# Mutating a minibinder against a Bacillales effector binding domain

Target, an effector binding domain-containing protein from Bacillales: MEVKTIASFECGIIEKEYQLVGQSITANFPKGFPDAAIKVQMDFERRMDEIANSKSKQVLFSPYMSNGIFATYFASLEVDELNEIPDGMMGLELPLMKYAKICCSNRTIDQGYSKLFAWMGENGYKQNQFNDSCPIEIFYLENGAKEEVVEILIPIH

Starting binder, an 84-residue minibinder: MPIYIKLSSEEDLKKVTEEDFQALLEAFRKNPDAYKFFLANRDGLSPPRTVVVGGITLEIEPGEENEPFRKLMKKVKEEYEKEN

In silico complex, binder last:
Amino acid sequence: MEVKTIASFECGIIEKEYQLVGQSITANFPKGFPDAAIKVQMDFERRMDEIANSKSKQVLFSPYMSNGIFATYFASLEVDELNEIPDGMMGLELPLMKYAKICCSNRTIDQGYSKLFAWMGENGYKQNQFNDSCPIEIFYLENGAKEEVVEILIPIH
Amino acid sequence: MPIYIKLSSEEDLKKVTEEDFQALLEAFRKNPDAYKFFLANRDGLSPPRTVVVGGITLEIEPGEENEPFRKLMKKVKEEYEKEN
């Protein structure tokens, strides 16, 4: 009998700001994805230990943005300050923002987006599409785990 | 000394010195993925307001129509691609 980790699909609201250090990849969108996102996450996981001031090395933050031609996807760790950035990495400051969030897994991300947008519609939340907002995928890394907990954050008004 | 480049107006663009510009070019040569990200933002990809690369803090006014940012990145692209 196969035991599966079932994502809770629990939805909620969070208000957060983030300071992130990591790597980016930019590729044609949608054609270059998910391959580009997988690549940057794999590359970043080999270098995560270089970020000495991270809050956790087991929680990966992936903000992303797109324009119909390209998308940029990040693999990063949350830090206390943007003052220790390894060569080949970037620091990002994401402003205080409200997010609608859902808990899913790395195997149910598509379903997670569908359920979160439905929940937002049912509750009257609209995605914030101002230029300094972006969705975030948060991966909770676990040694030896075959399925990772993922949170999807959609910025809202 | 940290370098700060603010890009919200033509006045801000005029404050970017040759020294700042050369530091930005060097930061992008050492981080080609950051260069690609900033090029894509020139073409309407919305950046985070604050980005740090190579010891340079960039504060970019949000919006697809940030002309000072587009003008800076046009010059950056011209110089960056001279190596190739």
């Amino acid at each position: 009998m196969e035991v599966k980790t079932i994502a809770s699909f629990e939805c909620g609201i969070i208000e957060k700001e983030y300071q992130l250090v990591g790597q980016s990849i930019t590729a044609n969108f949608p054609k270059g994805f998910p391959d580009a996102a997988i690549k940057v996450q794999m590359d970043f996981e080999r270098r995560m230990d270089e970020i000495a001031n991270s809050k956790s090395k087991q929680v990966l933050f992936s903000p992303y943005m797109s324009n119909g031609i390209f998308a940029t996807y990040f693999a990063s760790l949350e830090v206390d300050e943007l003052n220790e950035i390894p060569d080949g990495m970037m620091g990002l400051e994401l402003p205080l923002m409200k997010y609608a969030k859902i808990c899913c897994s790395n195997r149910t991300i598509d379903q997670g987006y569908s359920k979160l947008f439905a929940w937002m519609g049912e509750n009257g939340y609209k995605q914030n599409q101002f230029n300094d907002s972006c969705p975030i995928e948060i991966f909770y890394l676990e040694n030896g785990a075959k399925e990772e907990v993922v949170e999807i954050l959609i910025p809202i008004h | 000394m940290p370098i700060y480049i603010k890009l919200s107006s033509e006045e801000d663009l005029k404050k970017v010195t040759e020294e700042d510009f050369q530091a930005l070019l060097e930061a992008f040569r050492k981080n080609p993925d950051a260069y690609k990200f900033f090029l894509a933002n020139r073409d309407g990809l919305s950046p985070p307001r604050t980005v740090v690369v190579g010891g340079i803090t960039l504060e970019i006014e949000p919006g697809e129509e940030n002309e000072p940012f587009r003008k800076l990145m046009k010059k950056v692209k011209e110089e960056y691609e001279k190596e190739n």

The binder's second strand pairs with a target strand through backbone hydrogen bonds, Thr50 to target Glu93 and Val52 to target Gly91. From the binder's third helix, Phe37 rests against target Met65, Thr72, Phe74 and Met90. Binder loops reach target Asn67, Asn131 and Asp132.

All structures and binding changes here are computed from modeled interfaces, and none is measured. Each trial mutates the reference, the best design so far, and is compared with it.

## 1. Pro47Gly

The Pro47Gly variant is predicted to gain affinity. Pro47, in the loop before the binder's second strand, only grazes target Asn131 and Asp132. Gly47 forms a backbone-to-backbone hydrogen bond with Asn131, while binder Ser46 gives up its hydrogen bond to that residue. Glycine is flexible and has the amide hydrogen that proline lacks, so it probably lets the main chain settle against the target. This variant becomes the reference.

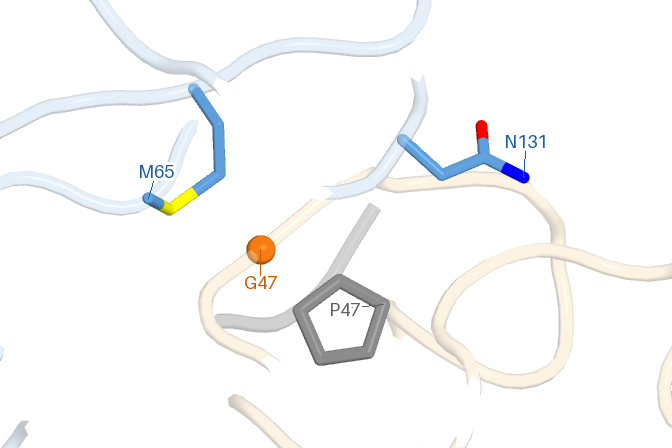
Pro47Gly beside target Met65 and Asn131, with the old side chain in gray, the new one in orange and target residues in blue. These views use one predicted model apiece and draw its polar contacts as dashes; the text follows the consensus of the predictions, so the two can differ.

## 2. Asp43Leu

Asp43Leu doesn't move predicted binding to the target. In the binder loop after the third helix, Asp43 hydrogen-bonds through its backbone to target Asn67, whereas Leu43 only brushes that residue. Neither the bond nor the negative charge seems essential, and leucine finds no close hydrophobic partner. Asp43 stays.

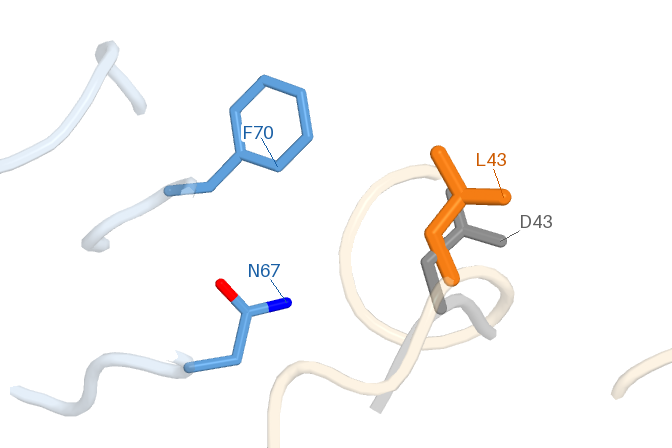
Asp43Leu with target Asn67 and Phe70.

## 3. Ala34Val

Status of Ala34Val: predicted affinity diminished versus the reference. Both side chains sit against target Met90 from the binder's third helix. With valine, binder Asn31 loses its hydrogen bond to the target Met89 backbone and binder Leu45 leaves target Ser66 and Asn67, although binder Ser46 gains a backbone bond with target Ser133. Valine is larger and less suited to helices, so it may nudge a closely seated helix out of position. Ala34 stays.

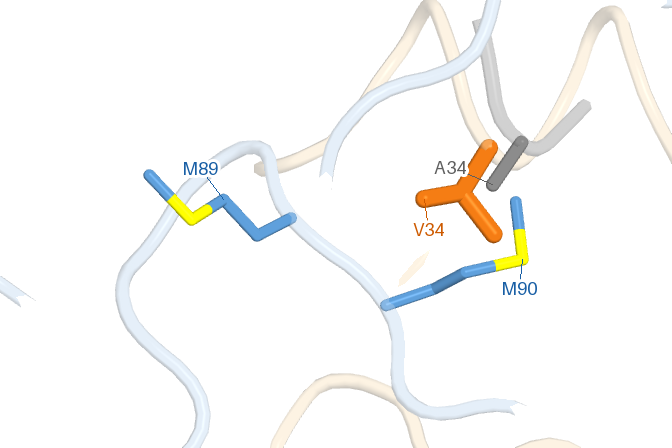
Ala34Val with target Met89 and Met90.

## 4. Glu65Pro

Glu65Pro: a better binder, by prediction. Neither residue at this binder loop position makes steady contact with the target, so the effect looks indirect. Binder Asp33 gains a backbone hydrogen bond to target Ser24, and target Glu93 gains a backbone bond with binder Arg49 and another hydrogen bond from binder Thr50. Meanwhile, binder Leu45 leaves target Ser66 and Asn67, and binder Pro62 leaves target Asn131.

Proline may stiffen the loop in a way that favors longer strand pairing, though removing a negative charge could also matter. Pro65 joins Gly47 in the reference.

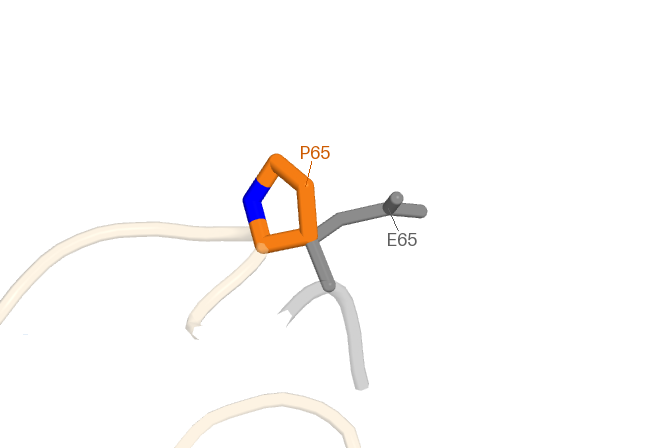
Glu65Pro, with no target residue near enough to draw.

## 5. Ile60Leu

The modeled complex suggests that Ile60Leu, versus the reference, does not change binding. Position 60 lies in the binder's third strand, and neither residue touches the target consistently. Exchanging hydrophobic side chains of equal size plausibly leaves the fold much as it is. Ile60 stays.

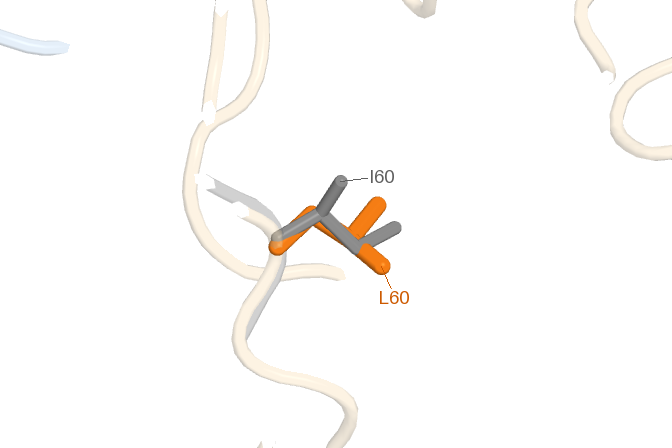
Ile60Leu, with no target residue within drawing range.

## 6. Gly47His

In the calculation, Gly47His appears to compromise binding. His47 keeps the backbone hydrogen bond with target Asn131, so that bond alone cannot account for glycine's advantage. Elsewhere, the bonds that arrived with Pro65 disappear: binder Asp33 to target Ser24, and binder Arg49 and Thr50 to target Glu93. Fitting an imidazole ring into this loop may shift the whole binder. Gly47 stays.

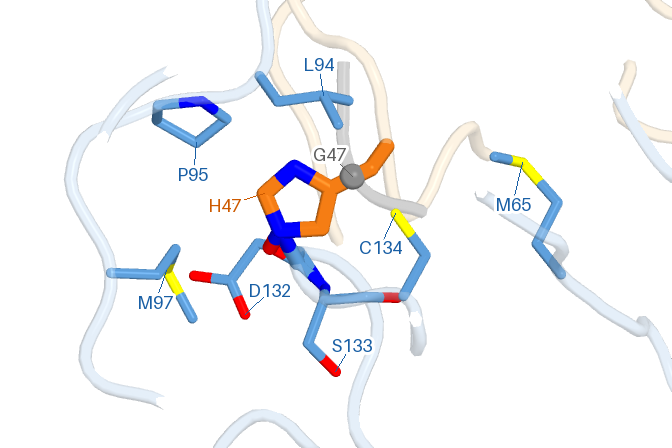
Gly47His among target Met65, Leu94, Pro95, Met97, Asp132, Ser133 and Cys134.

## 7. Gly47Pro

The Gly47Pro variant is predicted to lose affinity. Restoring the starting proline removes the backbone bond with target Asn131 and leaves only glancing contact with Asn131 and Asp132. Binder Leu45 returns to target Ser66 and Asn67, apparently without making up the difference. Together with the histidine result, this suggests that the position needs both an available backbone amide and minimal bulk. The reference keeps Gly47.

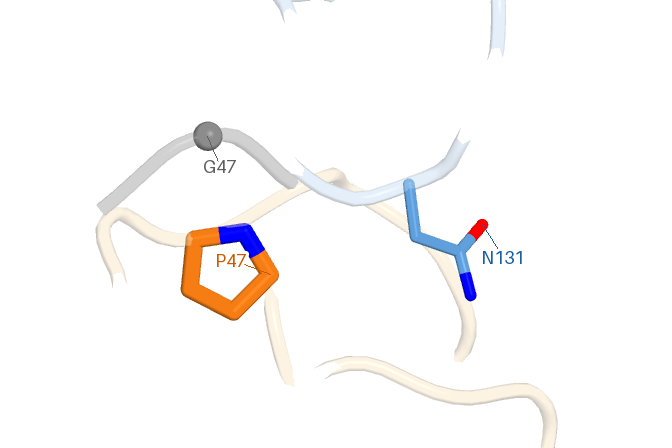
Gly47Pro near target Asn131, with the old binder superimposed on the new pose.

## 8. Ser46Tyr

Ser46Tyr leaves predicted binding where it is. In the binder loop, Ser46 lies against target Met65 and Asn131, while Tyr46 retains only the Asn131 contact. Binder Arg49 gains contact with target Asp132, and binder Pro62 with Asn131. These changes may offset one another. Unlike its neighbor at 47, this position seems to have room for a ring, but Ser46 stays.

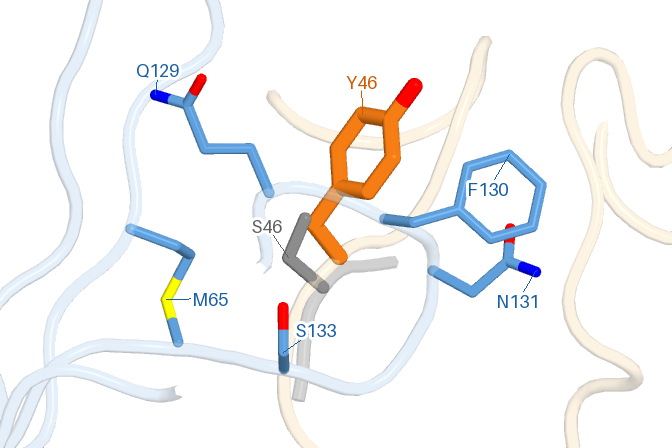
Ser46Tyr with target Met65, Gln129, Phe130, Asn131 and Ser133.

## 9. Asp33Phe

Status of Asp33Phe: predicted affinity greatly diminished versus the reference. Asp33, in the binder's third helix, makes a backbone hydrogen bond to target Ser24. The phenylalanine variant cannot be placed on the target with confidence, so its contacts are unknown. A large hydrophobic ring might crowd the place where the helix meets the target, or disturb the helix itself, but both explanations are tentative. Asp33 stays.

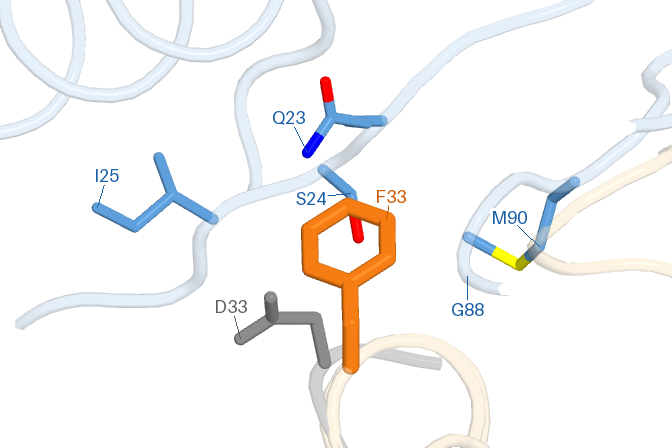
Asp33Phe superimposed on the earlier design's pose, near target Gln23, Ser24, Ile25, Gly88 and Met90.

## 10. Lys36Gln

Lys36Gln: no change in predicted binding. From the binder's third helix, lysine and glutamine each make only light contact with target Thr26. Both are long, polar and comfortable in a helix, and the positive charge seems to contribute little at this edge of the interface. Lys36 stays.

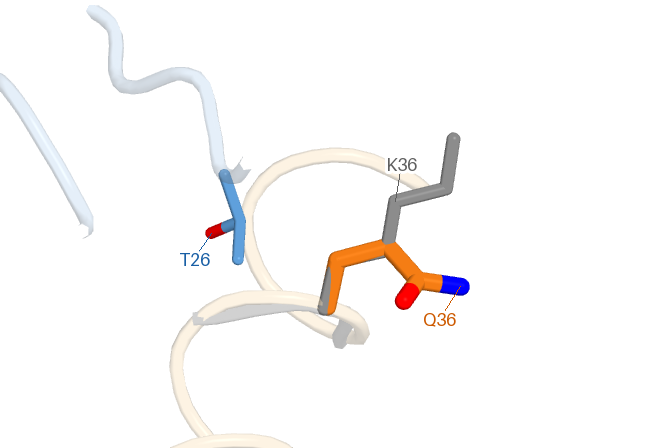
Lys36Gln beside target Thr26.

## 11. Gly63Tyr

The model suggests that Gly63Tyr neither tightens nor loosens binding versus the reference. Gly63, in a binder loop, hydrogen-bonds through its backbone to target Asn131, which Tyr63 merely skims. In exchange, binder Ser46 bonds to the target Ser133 backbone and binder Pro62 gains contact with Asn131. The binder's loops seem able to engage this polar patch in alternative ways. Gly63 stays.

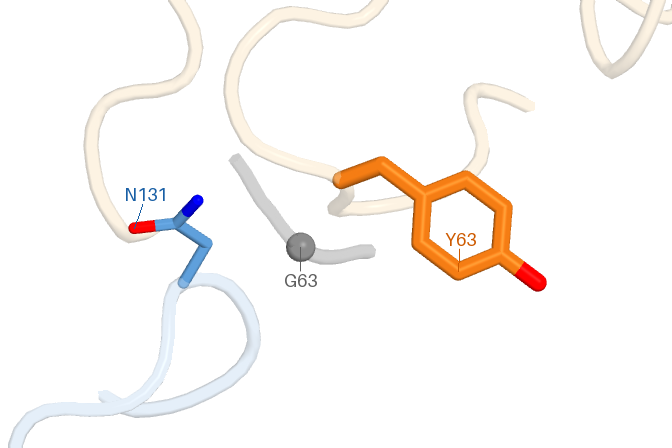
Gly63Tyr beside target Asn131.

## 12. Pro62Leu

By computation, Pro62Leu appears to compromise binding. Pro62 rests against target Asp132 from the same binder loop. Leu62 contacts target Asn131 instead, and binder Ser46 gains a hydrogen bond to the target Ser133 backbone. Proline's compact, rigid ring may hold the loop in a useful shape, while leucine offers a flexible hydrocarbon to a polar surface. Pro62 stays.

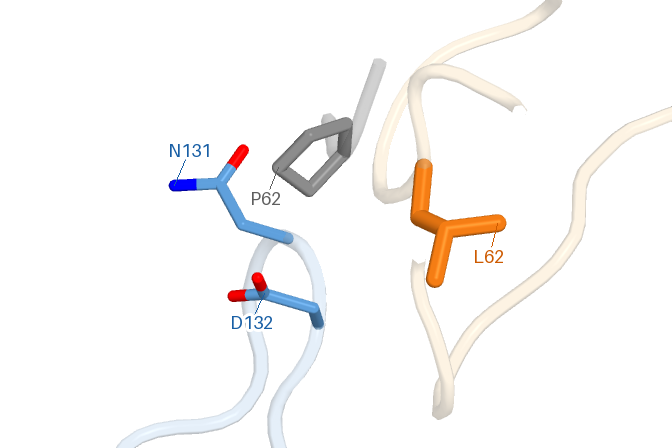
Pro62Leu with target Asn131 and Asp132.

## 13. Thr50Lys

The Thr50Lys variant is predicted to gain affinity. In the binder's second strand, Thr50 pairs with the backbone of target Glu93, lies against that residue and makes an additional hydrogen bond to it. Lys50 keeps the pairing and packing but drops the additional bond.

The contacts alone don't explain the gain. A flexible, positively charged side chain beside a glutamate could provide electrostatic attraction, although no salt bridge appears in the model. Lys50 joins Gly47 and Pro65 in the reference.

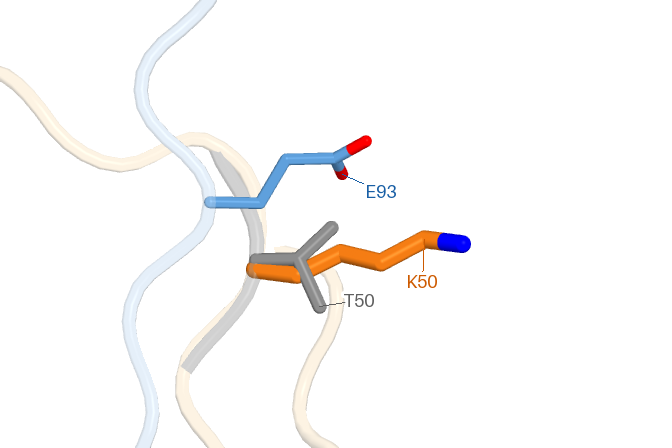
Thr50Lys beside target Glu93.

## 14. Asp33Asn

Asp33Asn doesn't shift predicted binding. Asn33 preserves the backbone hydrogen bond from the binder's helix to target Ser24. Asparagine has nearly the shape of aspartate without its charge. Set beside the phenylalanine result, this suggests that modest size or polarity matters more here than a negative charge. Asp33 stays.

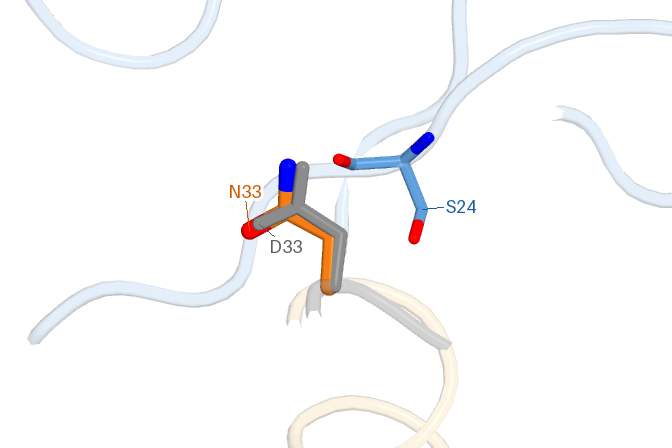
Asp33Asn beside target Ser24.

## 15. Pro62Leu

Status of Pro62Leu, now with Lys50 present: predicted affinity diminished versus the reference. Where Pro62 touches target Asp132, Leu62 this time has no steady target contact. Target Asn131 also loses its contact with binder Ser46 and its hydrogen bond from the binder Gly63 backbone. The details differ from trial 12, but the Asp132 contact is lost in both, consistent with proline positioning this loop. Pro62 is retained.

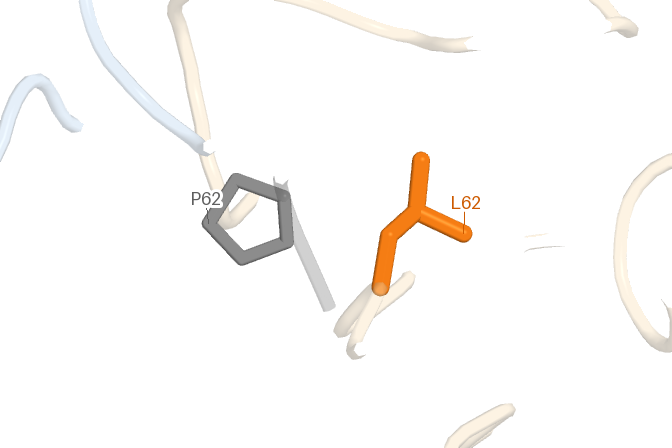
Pro62Leu, with the old binder superimposed on the new pose and no target residue near enough to draw.

## 16. Pro48Val

Pro48Val: no change in modeled binding. Just before the binder's second strand, Pro48 nestles against target Leu92 and Leu94. Val48 makes lighter contacts spread over target Met65, Leu92, Glu93, Leu94 and Pro95. A small nonpolar side chain seems sufficient for this largely hydrophobic patch, with or without the ring. Pro48 stays.

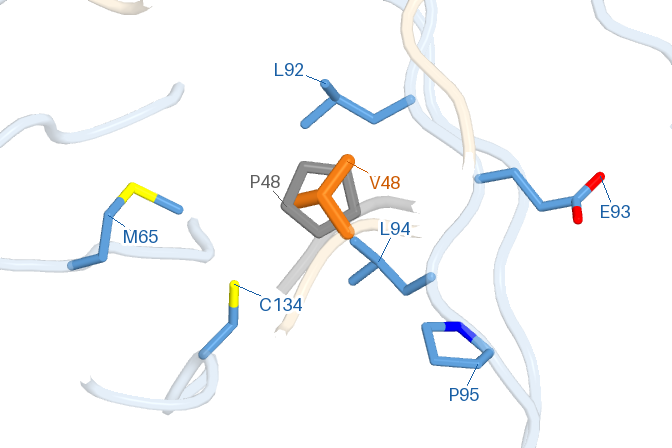
Pro48Val among target Met65, Leu92, Glu93, Leu94, Pro95 and Cys134.

## 17. Lys50Tyr

The modeled complex suggests that Lys50Tyr, versus the reference, greatly loosens binding. Tyr50 still pairs with and lies against target Glu93, but binder Arg49 loses its backbone bond to that residue. Binder Asp33 also loses its bond to target Ser24, and binder Ser46 leaves target Asn131. New contacts, from binder Ala40 to target Phe70 and binder Pro62 to Asn131, do not appear to compensate.

Lost charge is unlikely to be the whole explanation, since neutral threonine supports the Arg49 and Asp33 bonds. The bulky ring probably disturbs the strand's seating as well. Lys50 stays.

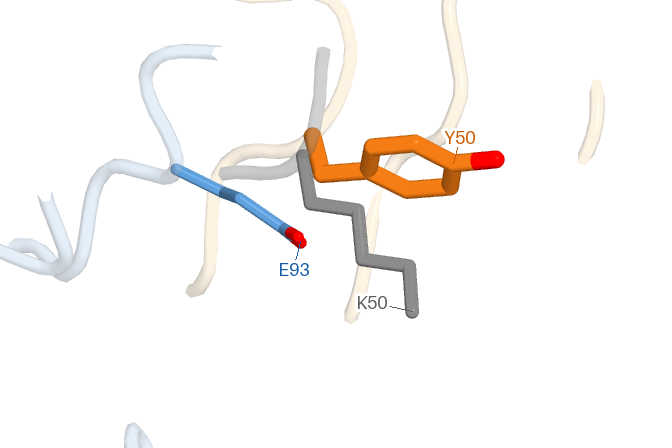
Lys50Tyr beside target Glu93.

## The resulting design

The best design overall carries Pro47Gly, Glu65Pro and Thr50Lys. It is predicted to bind far better than the starting binder, and its interface is modeled with confidence.

Final binder: MPIYIKLSSEEDLKKVTEEDFQALLEAFRKNPDAYKFFLANRDGLSGPRKVVVGGITLEIEPGEPNEPFRKLMKKVKEEYEKEN

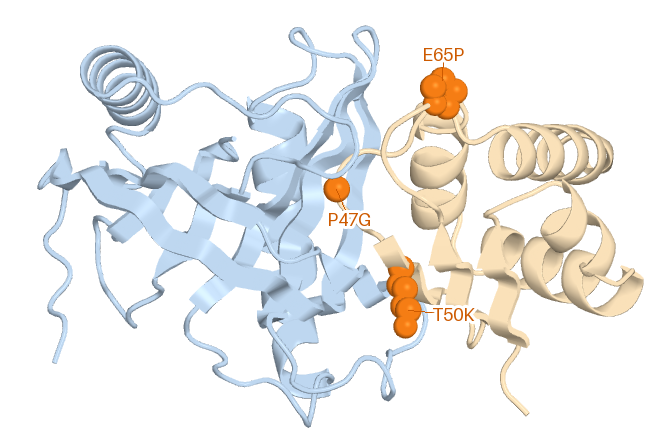
The whole final complex, with the target in pale blue, the binder in pale orange and the side chains that differ from the start as orange spheres.

## What this target wants from a binder

The predictions favor strand pairing beside a hydrophobic patch. The backbones of binder Arg49 and Lys50 pair with target Glu93, and that of Val52 with target Gly91. Binder Val51 covers target Leu92, Val52 covers Leu82 and Ile85, and Val53 covers Met90. Binder Phe37 meets target Met65, Thr72, Phe74 and Met90, while binder Asn31 bonds to the backbone of target Gly88 and Met89. Of these positions only 50 is varied, so the others' importance is inferred from their contacts.

Among the side chains tried, the predictions favor lysine at binder position 50, beside target Glu93, and glycine at 47, whose backbone bonds to target Asn131. They favor alanine at 34 against target Met90, aspartate or asparagine at 33 near target Ser24, and proline or valine at 48. Proline is preferred at 62, against target Asp132, and at 65, where it seems to act indirectly. Positions 36, 43, 46, 60 and 63 tolerate the substitutions tried, without predicted benefit.

The models argue against extra bulk where the binder sits close, especially aromatic rings at 33 and 50, and also valine at 34 and histidine at 47. They likewise disfavor proline at 47, which removes a backbone hydrogen-bond donor, and leucine at 62, which gives up the contact with target Asp132.